# Antibody mutations around a loop arginine on a YolD-like protein

The most distinctive feature of this site is an arginine in a loop of the target, a long, positively charged side chain that an antibody can meet with acidic or hydrogen-bonding groups. The target is a YolD-like family protein from Paenibacillus, and the binder is an antibody Fv with a heavy and a light chain. All structures and binding effects described here come from a structure prediction model; none was measured in a laboratory. Whether any of these designs really binds is unknown.

Target sequence: MIRKVDKNLLKKVKCQVGNKSIVVRSKPQLSVVELQVIICAINKSIEDHSPLWLKVFYTNYDRVLHGIVMTADYQLQQIEFRNIRDQSEWVKIENILNII

Starting design: VH: DVQLQESGPSLVKPSQTLSLTCSVTGDVDRKDVWSWIRKFPGNRLEYMGYVAAKGSTNYNPSLKSRISITRDTSKNQYYLDLNSVTTEDTATYYCANYTGTYWGQGTLVTVSA VL: DIVLTQSPATLSVTPGNSVSLSCRASQSIEEYLHWYQQKSHESPRLLIKAADDLVSGIPSRFSGSGSGTDFTLSINSVETEDFGMYFCQQLYSFPATFGGGTKLEIK

Here is the predicted structure of the unmutated complex.
Amino acid sequence: MIRKVDKNLLKKVKCQVGNKSIVVRSKPQLSVVELQVIICAINKSIEDHSPLWLKVFYTNYDRVLHGIVMTADYQLQQIEFRNIRDQSEWVKIENILNII
Amino acid sequence: DVQLQESGPSLVKPSQTLSLTCSVTGDVDRKDVWSWIRKFPGNRLEYMGYVAAKGSTNYNPSLKSRISITRDTSKNQYYLDLNSVTTEDTATYYCANYTGTYWGQGTLVTVSA
Amino acid sequence: DIVLTQSPATLSVTPGNSVSLSCRASQSIEEYLHWYQQKSHESPRLLIKAADDLVSGIPSRFSGSGSGTDFTLSINSVETEDFGMYFCQQLYSFPATFGGGTKLEIK
């Protein structure tokens, strides 16, 4: 079970470059219950490799990833996710917003 | 490389259970998810359901009360049972892996009195 | 269920000409669409993964494009071996539904 860290991982931040303001998307905070649902679904998929649909936070926009959790890196709190292209990508658990 | 082969009866009577086996050989990925798909006369394809590595399943709601998909990991075999068949279940049945990279050759099952 | 509508239902073409086949989804499926070819008495053959990713071993005259709801399979300079049925399949939402198919036939 992954313990939630107390700090906000990403925030909406105004940055200035020259005379322009840049607005960076911030990740919504999840409740303890929402995180528990996500962690349980991930653990089930790690064990039985059942397909998952993950809504994942990205800088540009949220994405729905469809695939199978292959392995987990518990130190880095990320999963190796094999997508429908049969390619692996690493997804940080902190960026998973929902299981669909 | 992976090879799939469906086997089972080609003729089943109405109200009986249609039972098929998918045998998988070659460099089988034990983590893969295995699907059953059928093709009706007239070229309509229907995704029936899948079984994952530990036996977790998901079934098309149109079949949920009648379908069972199981596996025997030690034999690399995957099974379809479809209960209470009617002539509308006449189709060519395929097994495939989840992403559709590998398909069996298909087996025609006719449901007829 | 997500409905995939393929058009045209039948497409007649002279070998050497190029064609485009359409698949439209009833809602956005992002890029989660596969294209298959199926010839008579054969199993489906995966051509394109995730809208635009050509499968290894498939001739480069095949290509895919689109995202969201509108998808296209293109075949440059159709060869006689290309005639048969073409199906799209969405992998965005369970069950992973298929389109009704397009028959590519000799003109």
């Amino acid at each position: 079970m992954i313990r939630k860290v107390d700090k906000n991982l990403l925030k909406k931040v105004k940055c200035q470059v020259g005379n322009k303001s840049i607005v960076v998307r911030s990740k919504p905070q999840l409740s303890v219950v929402e995180l528990q649902v996500i962690i349980c679904a991930i653990n089930k998929s790690i064990e039985d490799h059942s397909p998952l649909w993950l809504k994942v936070f990205y800088t540009n926009y949220d994405r729905v990833l469809h695939g199978i959790v292959m392995t987990a890196d518990y130190q880095l709190q990320q999963i190796e996710f094999r997508n429908i292209r049969d390619q692996s990508e690493w997804v940080k658990i902190e960026n998973i917003l929902n299981i669909i | 490389d992976v090879q799939l082969q469906e086997s089972g009866p080609s003729l089943v009577k109405p109200s009986q259970t249609l039972s098929l086996t998918c045998s998988v050989t070659g460099d089988v990925d034990r983590k893969d998810v295995w699907s059953w798909i059928r093709k009706f006369p007239g070229n309509r394809l229907e995704y029936m359901g899948y079984v994952a590595a530990k036996g977790s399943t998901n079934y098309n709601p149109s079949l949920k009360s009648r379908i069972s998909i199981t596996r025997d990991t030690s034999k690399n075999q995957y099974y379809l049972d479809l209960n209470s068949v009617t002539t509308e279940d006449t189709a060519t049945y395929y097994c495939a892996n989840y992403t559709g990279t590998y398909w069996g050759q298909g087996t025609l099952v006719t449901v007829s009195a | 269920d997500i409905v995939l509508t393929q058009s045209p239902a039948t497409l007649s073409v002279t070998p050497g000409n190029s064609v485009s086949l359409s698949c439209r989804a009833s809602q956005s499926i992002e890029e989660y669409l596969h294209w298959y070819q199926q010839k008579s008495h054969e199993s489906p053959r995966l051509l394109i993964k995730a809208a635009d990713d050509l499968v290894s071993g498939i001739p480069s005259r095949f290509s895919g494009s689109g995202s969201g709801t509108d998808f296209t399979l293109s075949i440059n300079s159709v060869e006689t071996e290309d005639f048969g049925m073409y199906f799209c399949q969405q992998l965005y939402s369970f069950p992973a539904t298929f389109g009704g198919g397009t028959k590519l036939e000799i003109k």

Residues are numbered sequentially along each chain. The arginine is the target's Arg85. In the starting model, light Asp52 and Asp53 form salt bridges with it, while light Lys49 pairs with the neighboring target Asp86. The heavy chain covers the target's Asp48, His49, Ser50 and Pro51. Each trial below changes the best design so far, which at first is the starting design.

## Trial 1: light D53T

Light Asp53, in CDR-L2, forms a salt bridge with the target's Arg85. The mutation replaces its charge with threonine's small hydroxyl group. Does D53T reduce how well the binder holds onto the target?

Result: No, the predicted hold becomes firmer, and this variant becomes the best design so far.

Light Thr53 hydrogen-bonds to Arg85 and packs against it. Light Glu31 gains a salt bridge with Arg85, though heavy Asp29 loses its own with the target's Arg82. One acid fewer may be affordable because light Asp52 still faces the arginine.

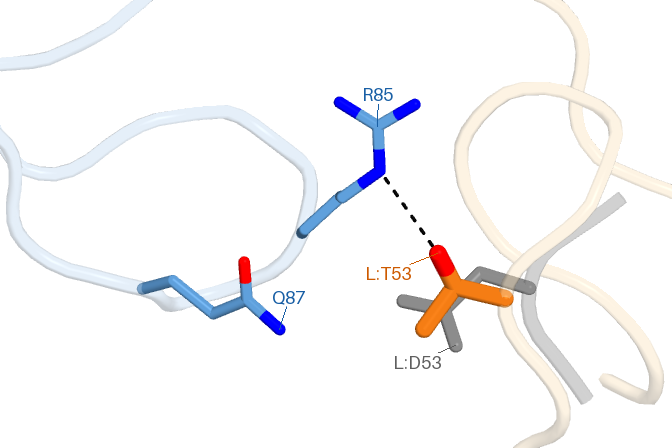
Light D53T, with the old side chain in gray, the new one in orange and the target's Arg85 and Gln87 in blue. Dashes in these pictures mark polar contacts in a single prediction; a bond that most other predictions lack is treated as absent in the text.

## Trial 2: light S28T and light K49W

Light Ser28, in CDR-L1, has no steady target contact. Light Lys49, a framework residue, forms a salt bridge with the target's Asp86, hydrogen-bonds to the backbone of Arg85 and packs on it. Following S28T and K49W together, how does the binder compare with the best design so far?

Result: It is predicted to bind far worse, so the best design stays as it was.

The model gives no dependable placement for the variant, so its new contacts cannot be read. A plausible reason is that tryptophan has no positive charge to offer Asp86, but this trial alone cannot separate the two mutations.

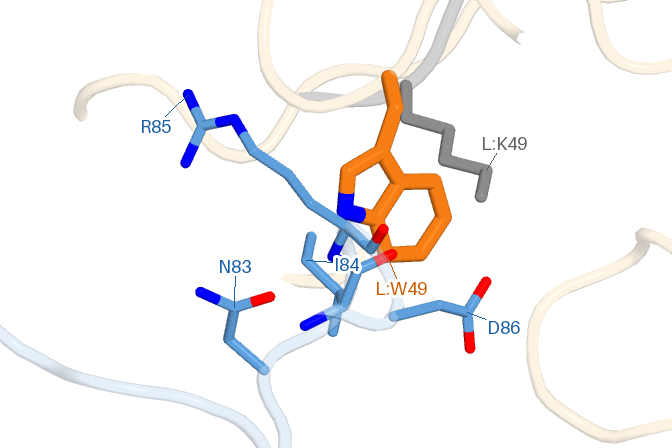
Light K49W laid onto the earlier design's pose, near the target's Asn83, Ile84, Arg85 and Asp86.

## Trial 3: heavy Y50G and heavy Y98Q

Heavy Tyr50, in CDR-H2, packs on the target's Pro51. Heavy Tyr98, in CDR-H3, packs on Pro51 and His66 and hydrogen-bonds to His66. Are Y50G and Y98Q together likely to gain or lose affinity?

Result: Likely to lose affinity, with a large predicted drop; the best design is unchanged.

No reliable interface emerges for the variant. Two aromatic side chains disappear at once, which probably leaves Pro51 and His66 poorly covered. How the loss divides between the two positions is not shown here.

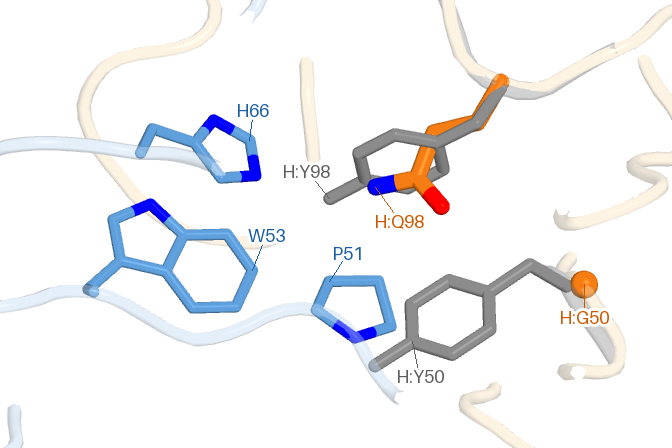
Heavy Y98Q and Y50G laid onto the earlier design's pose, near the target's Pro51, Trp53 and His66.

## Trial 4: light E31R and light S93R

Light Glu31, in CDR-L1, forms salt bridges with the target's Arg63 and Arg85. Light Ser93, in CDR-L3, only grazes the target's Trp53. Does changing both to arginine reduce how well the binder holds on?

Result: Yes, the predicted hold is greatly reduced, and the best design is kept.

The variant's pose is too uncertain to interpret contact by contact. At position 31, a positive charge replaces a negative one beside two target arginines, so repulsion is a likely contributor. The part played by S93R remains unknown.

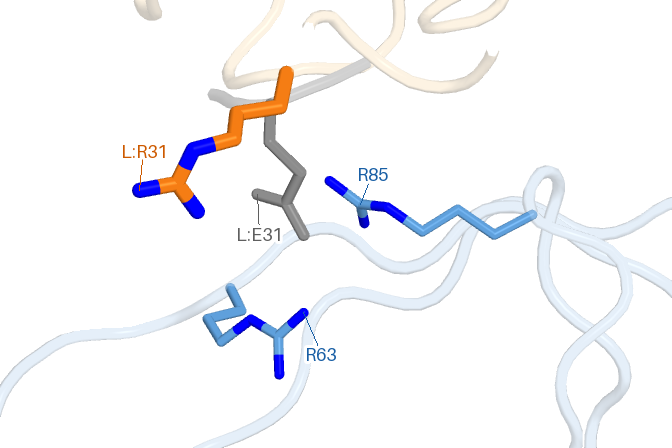
Light E31R, near the target's Arg63 and Arg85.

## Trial 5: heavy K31R

Heavy Lys31, in CDR-H1, packs on the target's His49 and Met70. Arginine keeps the positive charge but is bulkier. Following K31R, how does the binder compare with the best design so far?

Result: It is predicted to bind comparably, and the best design is not replaced.

Heavy Arg31 packs on the same two residues. It also sits near the target's Arg82, a like charge, while heavy Asp29 regains a salt bridge with that arginine. The similar outcome fits a swap that preserves both charge and packing.

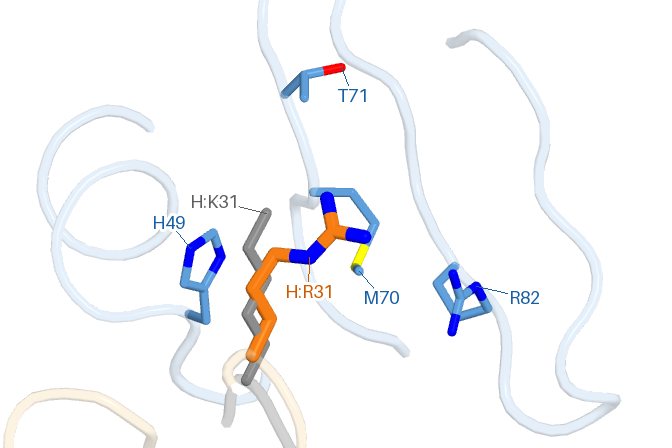
Heavy K31R, near the target's His49, Met70, Thr71 and Arg82.

## Trial 6: heavy Y98L

Here heavy Tyr98 changes alone. It still packs on the target's Pro51 and His66 and hydrogen-bonds to His66. Is the Y98L variant likely to gain or lose affinity?

Result: Likely to lose affinity, again by a large predicted margin; the best design stands.

The model cannot place this variant with confidence. Leucine is greasy but has neither an aromatic ring nor a hydroxyl group, so it cannot replace tyrosine's hydrogen bond to His66. With no other mutation present, the predicted loss belongs to this position.

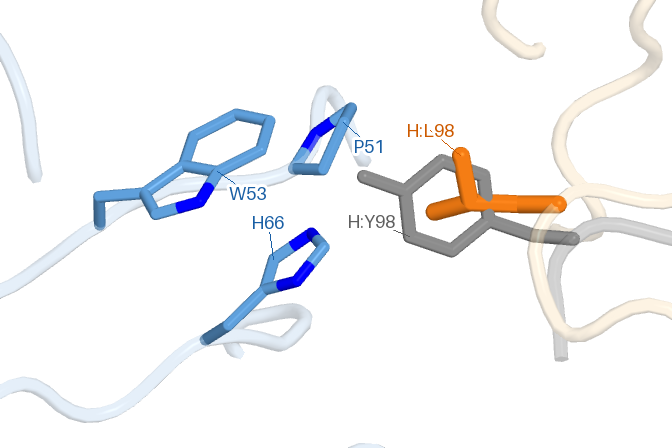
Heavy Y98L, near the target's Pro51, Trp53 and His66.

## Trial 7: heavy K54L

Heavy Lys54, in CDR-H2, packs on the target's Asp48. Leucine is uncharged and hydrophobic. Does K54L reduce how well the binder holds onto the target?

Result: Yes, the predicted hold is plainly reduced, and the best design remains in place.

Heavy Leu54 still packs on Asp48. Elsewhere, light Leu91 loses its packing on the target's Ile84 and light Phe94 loses its packing on Trp53, while light Tyr32 gains contact with His66. A positive charge probably suits the acidic Asp48 better than a greasy side chain does.

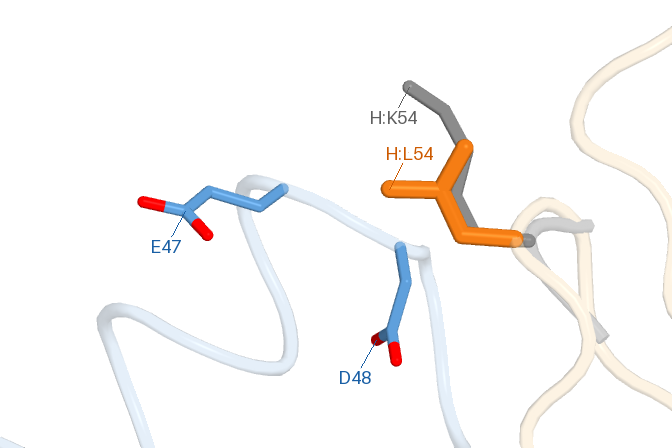
Heavy K54L, near the target's Glu47 and Asp48.

## Trial 8: heavy V33M

Heavy Val33, in CDR-H1, packs on the target's Pro51. Methionine is also hydrophobic, but longer. Following V33M, how does the binder compare with the best design so far?

Result: It is predicted to bind far worse, and the best design does not change.

The prediction offers no clear view of the new interface. The extra length may be hard to fit at this position.

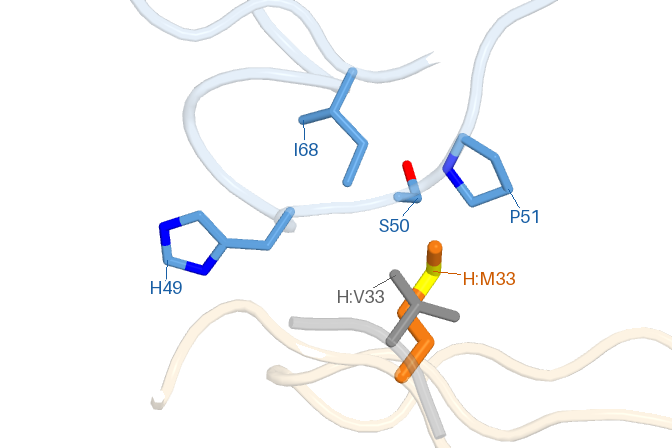
Heavy V33M, near the target's His49, Ser50, Pro51 and Ile68.

## Trial 9: heavy S56A and light T53R

Heavy Ser56, in CDR-H2, hydrogen-bonds to the target's Asp48. Light Thr53 hydrogen-bonds to Arg85 and packs on it. Are S56A and T53R together likely to gain or lose affinity?

Result: Likely to lose affinity, with a large predicted fall; the best design is retained.

The modelled pose is not trustworthy enough to list contacts. Light Arg53 would bring a positive charge toward the target's positive Arg85, a likely source of repulsion, but the two mutations cannot be told apart.

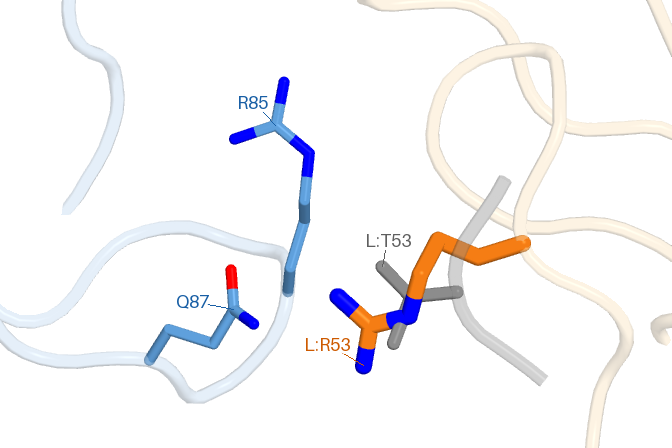
Light T53R, near the target's Arg85 and Gln87.

## Trial 10: light K49Y

Light Lys49 now changes alone. It forms a salt bridge with the target's Asp86, hydrogen-bonds to the backbone of Arg85 and packs on Arg85. Does K49Y reduce how well the binder holds on?

Result: Yes, the hold is predicted to be far weaker, and the best design carries on unchanged.

Once more the variant lacks a clear pose. Tyrosine carries no positive charge to pair with Asp86, which probably matters. This time the predicted loss can be assigned to position 49.

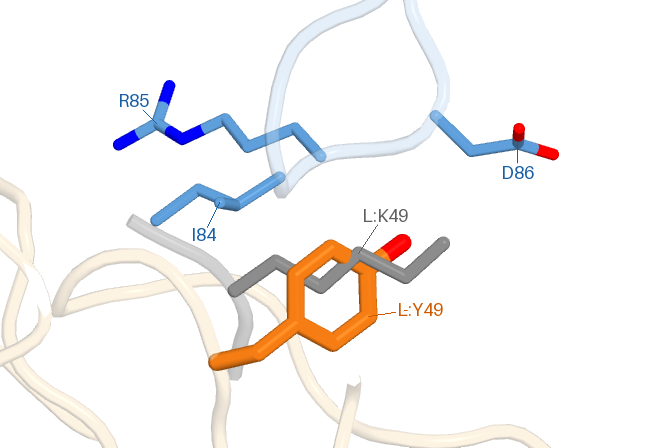
Light K49Y, near the target's Ile84, Arg85 and Asp86.

## Trial 11: heavy N58L and light V55L

Heavy Asn58, in CDR-H2, and light Val55, in CDR-L2, both lack steady target contacts. Following these two changes to leucine, how does the binder compare with the best design so far?

Result: It is predicted to bind better, and it becomes the best design so far.

Heavy Leu58 now packs on the target's Trp53, a sensible pairing of hydrophobic surfaces. Light Leu55 still makes no steady contact. Some packing on Met70 and Ile84 is lost elsewhere. The new contact points to N58L, but the mutations were not tested separately.

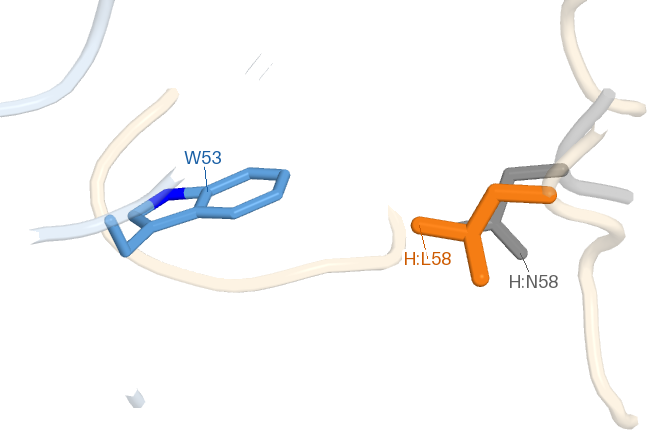
Heavy N58L, near the target's Trp53.

## Trial 12: light D52N and light T53L

Light Asp52, in CDR-L2, forms a salt bridge with the target's Arg85, and light Thr53 hydrogen-bonds to the same residue. Are D52N and T53L together likely to gain or lose affinity?

Result: Likely neither; predicted affinity about holds, and the best design stays.

Light Asn52 hydrogen-bonds to Arg85 and light Leu53 packs on it. Light Glu31 loses its salt bridge with Arg85, and light Lys49 loses its hydrogen bond to that residue's backbone. The new contacts may offset the lost ones, though opposing effects of the two mutations could be hidden.

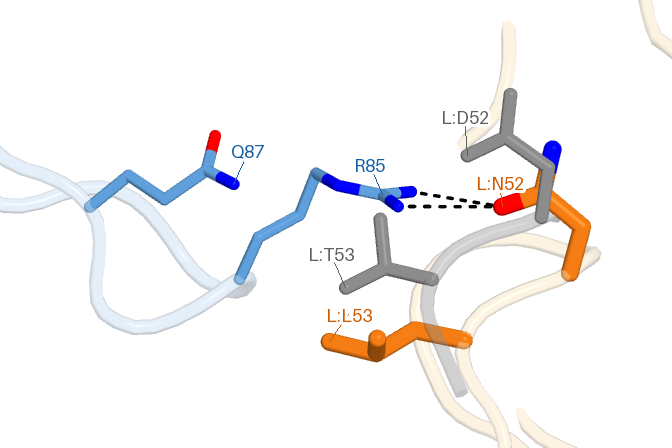
Light T53L and D52N, near the target's Arg85 and Gln87.

## Trial 13: heavy V33T

Heavy Val33 packs on the target's Pro51. Threonine is similar in size but more polar. Does V33T reduce how well the binder holds onto the target?

Result: No, the predicted hold is about the same, so the best design is not replaced.

Heavy Thr33 makes only marginal contact with His49 and Pro51, and light Lys49 loses its salt bridge with Asp86. The similar size of the two side chains may explain why the change is tolerated.

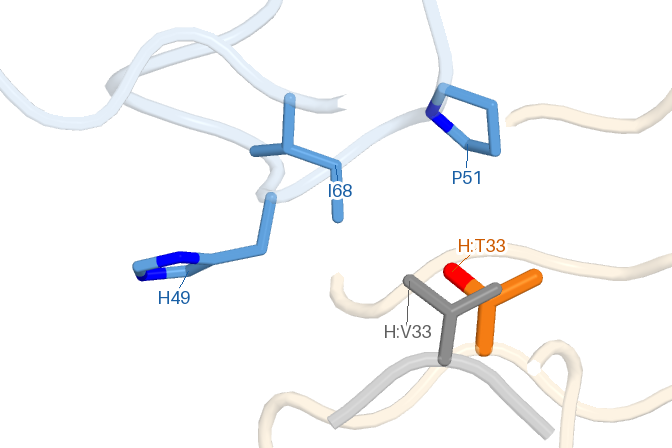
Heavy V33T, near the target's His49, Pro51 and Ile68.

## Trial 14: heavy Y50W

Heavy Tyr50 packs on the target's Pro51. Tryptophan is also aromatic, but larger. Following Y50W, how does the binder compare with the best design so far?

Result: It is predicted to bind far worse, and the best design is kept.

Heavy Trp50 still packs on Pro51, and light Tyr32 gains packing on His66, but heavy Leu58 loses its contact with Trp53. The larger ring system may disturb its surroundings; the contacts alone do not account for so large a drop.

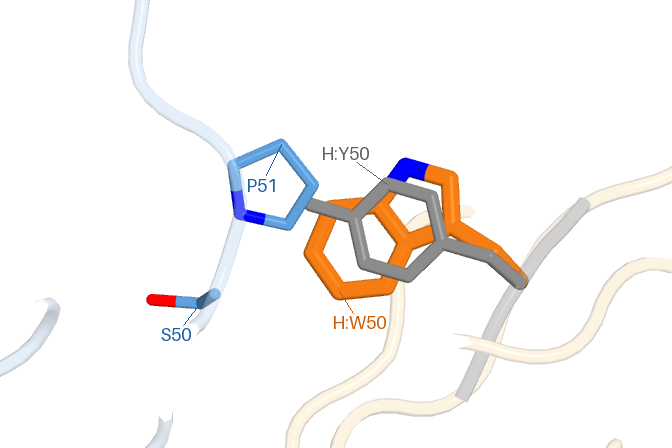
Heavy Y50W, near the target's Ser50 and Pro51.

## Trial 15: heavy A53Y

Heavy Ala53, in CDR-H2, packs on the target's Asp48 and shares a backbone-to-backbone hydrogen bond with it. Is the A53Y variant likely to gain or lose affinity?

Result: Likely to gain affinity, according to the model, and this variant becomes the best design so far.

Heavy Tyr53 keeps both contacts, and no new one is listed. The larger side chain may cover more of the target's surface, but the contacts do not explain the gain.

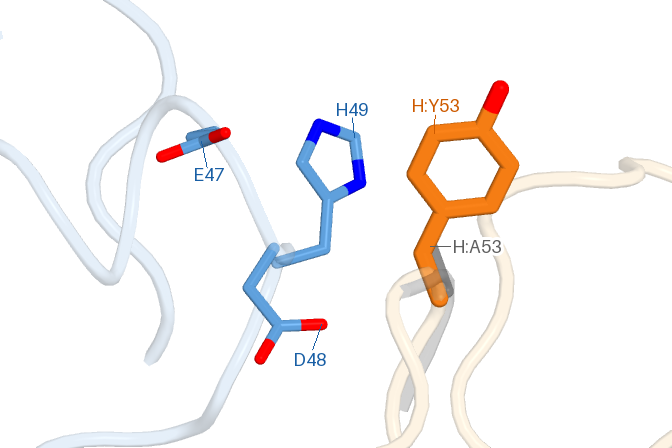
Heavy A53Y, near the target's Glu47, Asp48 and His49.

## Trial 16: heavy R30K

Heavy Arg30, in CDR-H1, has no steady target contact. Lysine keeps its positive charge. Does R30K reduce how well the binder holds on?

Result: No, the predicted hold is essentially unaffected, and the best design stays as it was.

Heavy Lys30 makes no steady contact either, so little change is unsurprising.

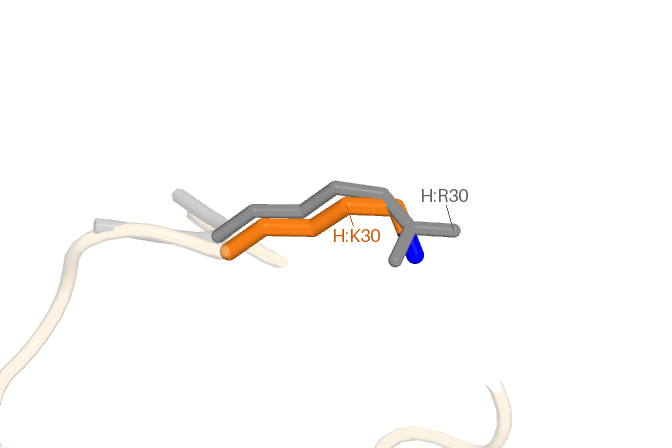
Heavy R30K, with no target residue close enough to be drawn.

## The final design

The overall best is the variant from Trial 15. It combines light D53T and V55L with heavy N58L and A53Y, and is predicted to bind far better than the starting design. Its modelled interface carries moderate confidence.

Final design: VH: DVQLQESGPSLVKPSQTLSLTCSVTGDVDRKDVWSWIRKFPGNRLEYMGYVAYKGSTLYNPSLKSRISITRDTSKNQYYLDLNSVTTEDTATYYCANYTGTYWGQGTLVTVSA VL: DIVLTQSPATLSVTPGNSVSLSCRASQSIEEYLHWYQQKSHESPRLLIKAADTLLSGIPSRFSGSGSGTDFTLSINSVETEDFGMYFCQQLYSFPATFGGGTKLEIK

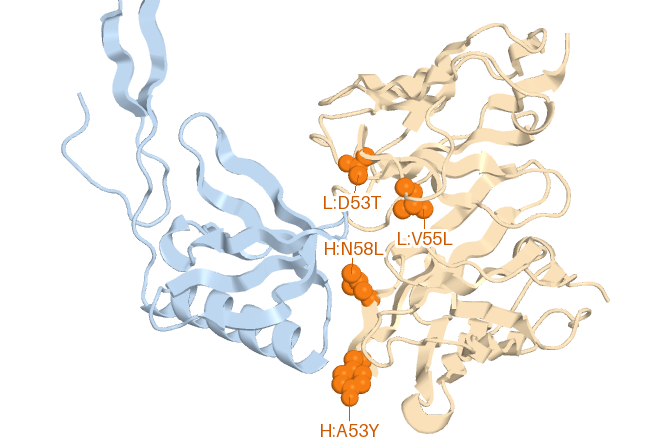
The whole final complex, with the target in pale blue, the binder in pale orange and the side chains that differ from the start as orange spheres.

## What this target wants from a binder

Around the target's Arg85, the predictions favor light Thr53 over aspartate, with acidic light Glu31 and Asp52 nearby. Asparagine at 52 appears tolerable, though it was tried only alongside T53L. Extra positive charge here is best avoided: arginine at light 31 or 53 appeared only in variants predicted to be far worse, each with a second mutation. Light Lys49 should stay, since tyrosine alone there is predicted to be very costly, and the tryptophan variant also fared badly.

Against Pro51 and His66, the predictions favor keeping heavy Tyr98, whose ring and hydroxyl group leucine cannot replace. Heavy Tyr50 also looks worth keeping, as even the larger aromatic tryptophan is predicted to do badly. Heavy position 33 suits a compact side chain such as valine or threonine, not methionine.

Near Asp48, heavy Lys54 is favored over leucine, and heavy Tyr53 over alanine, though the latter gain lacks a clear explanation. Heavy Leu58 is a promising partner for Trp53, with the caution that it arrived together with light V55L. Heavy positions 30 and 31 accept exchanges between lysine and arginine, so they offer little to gain from that swap.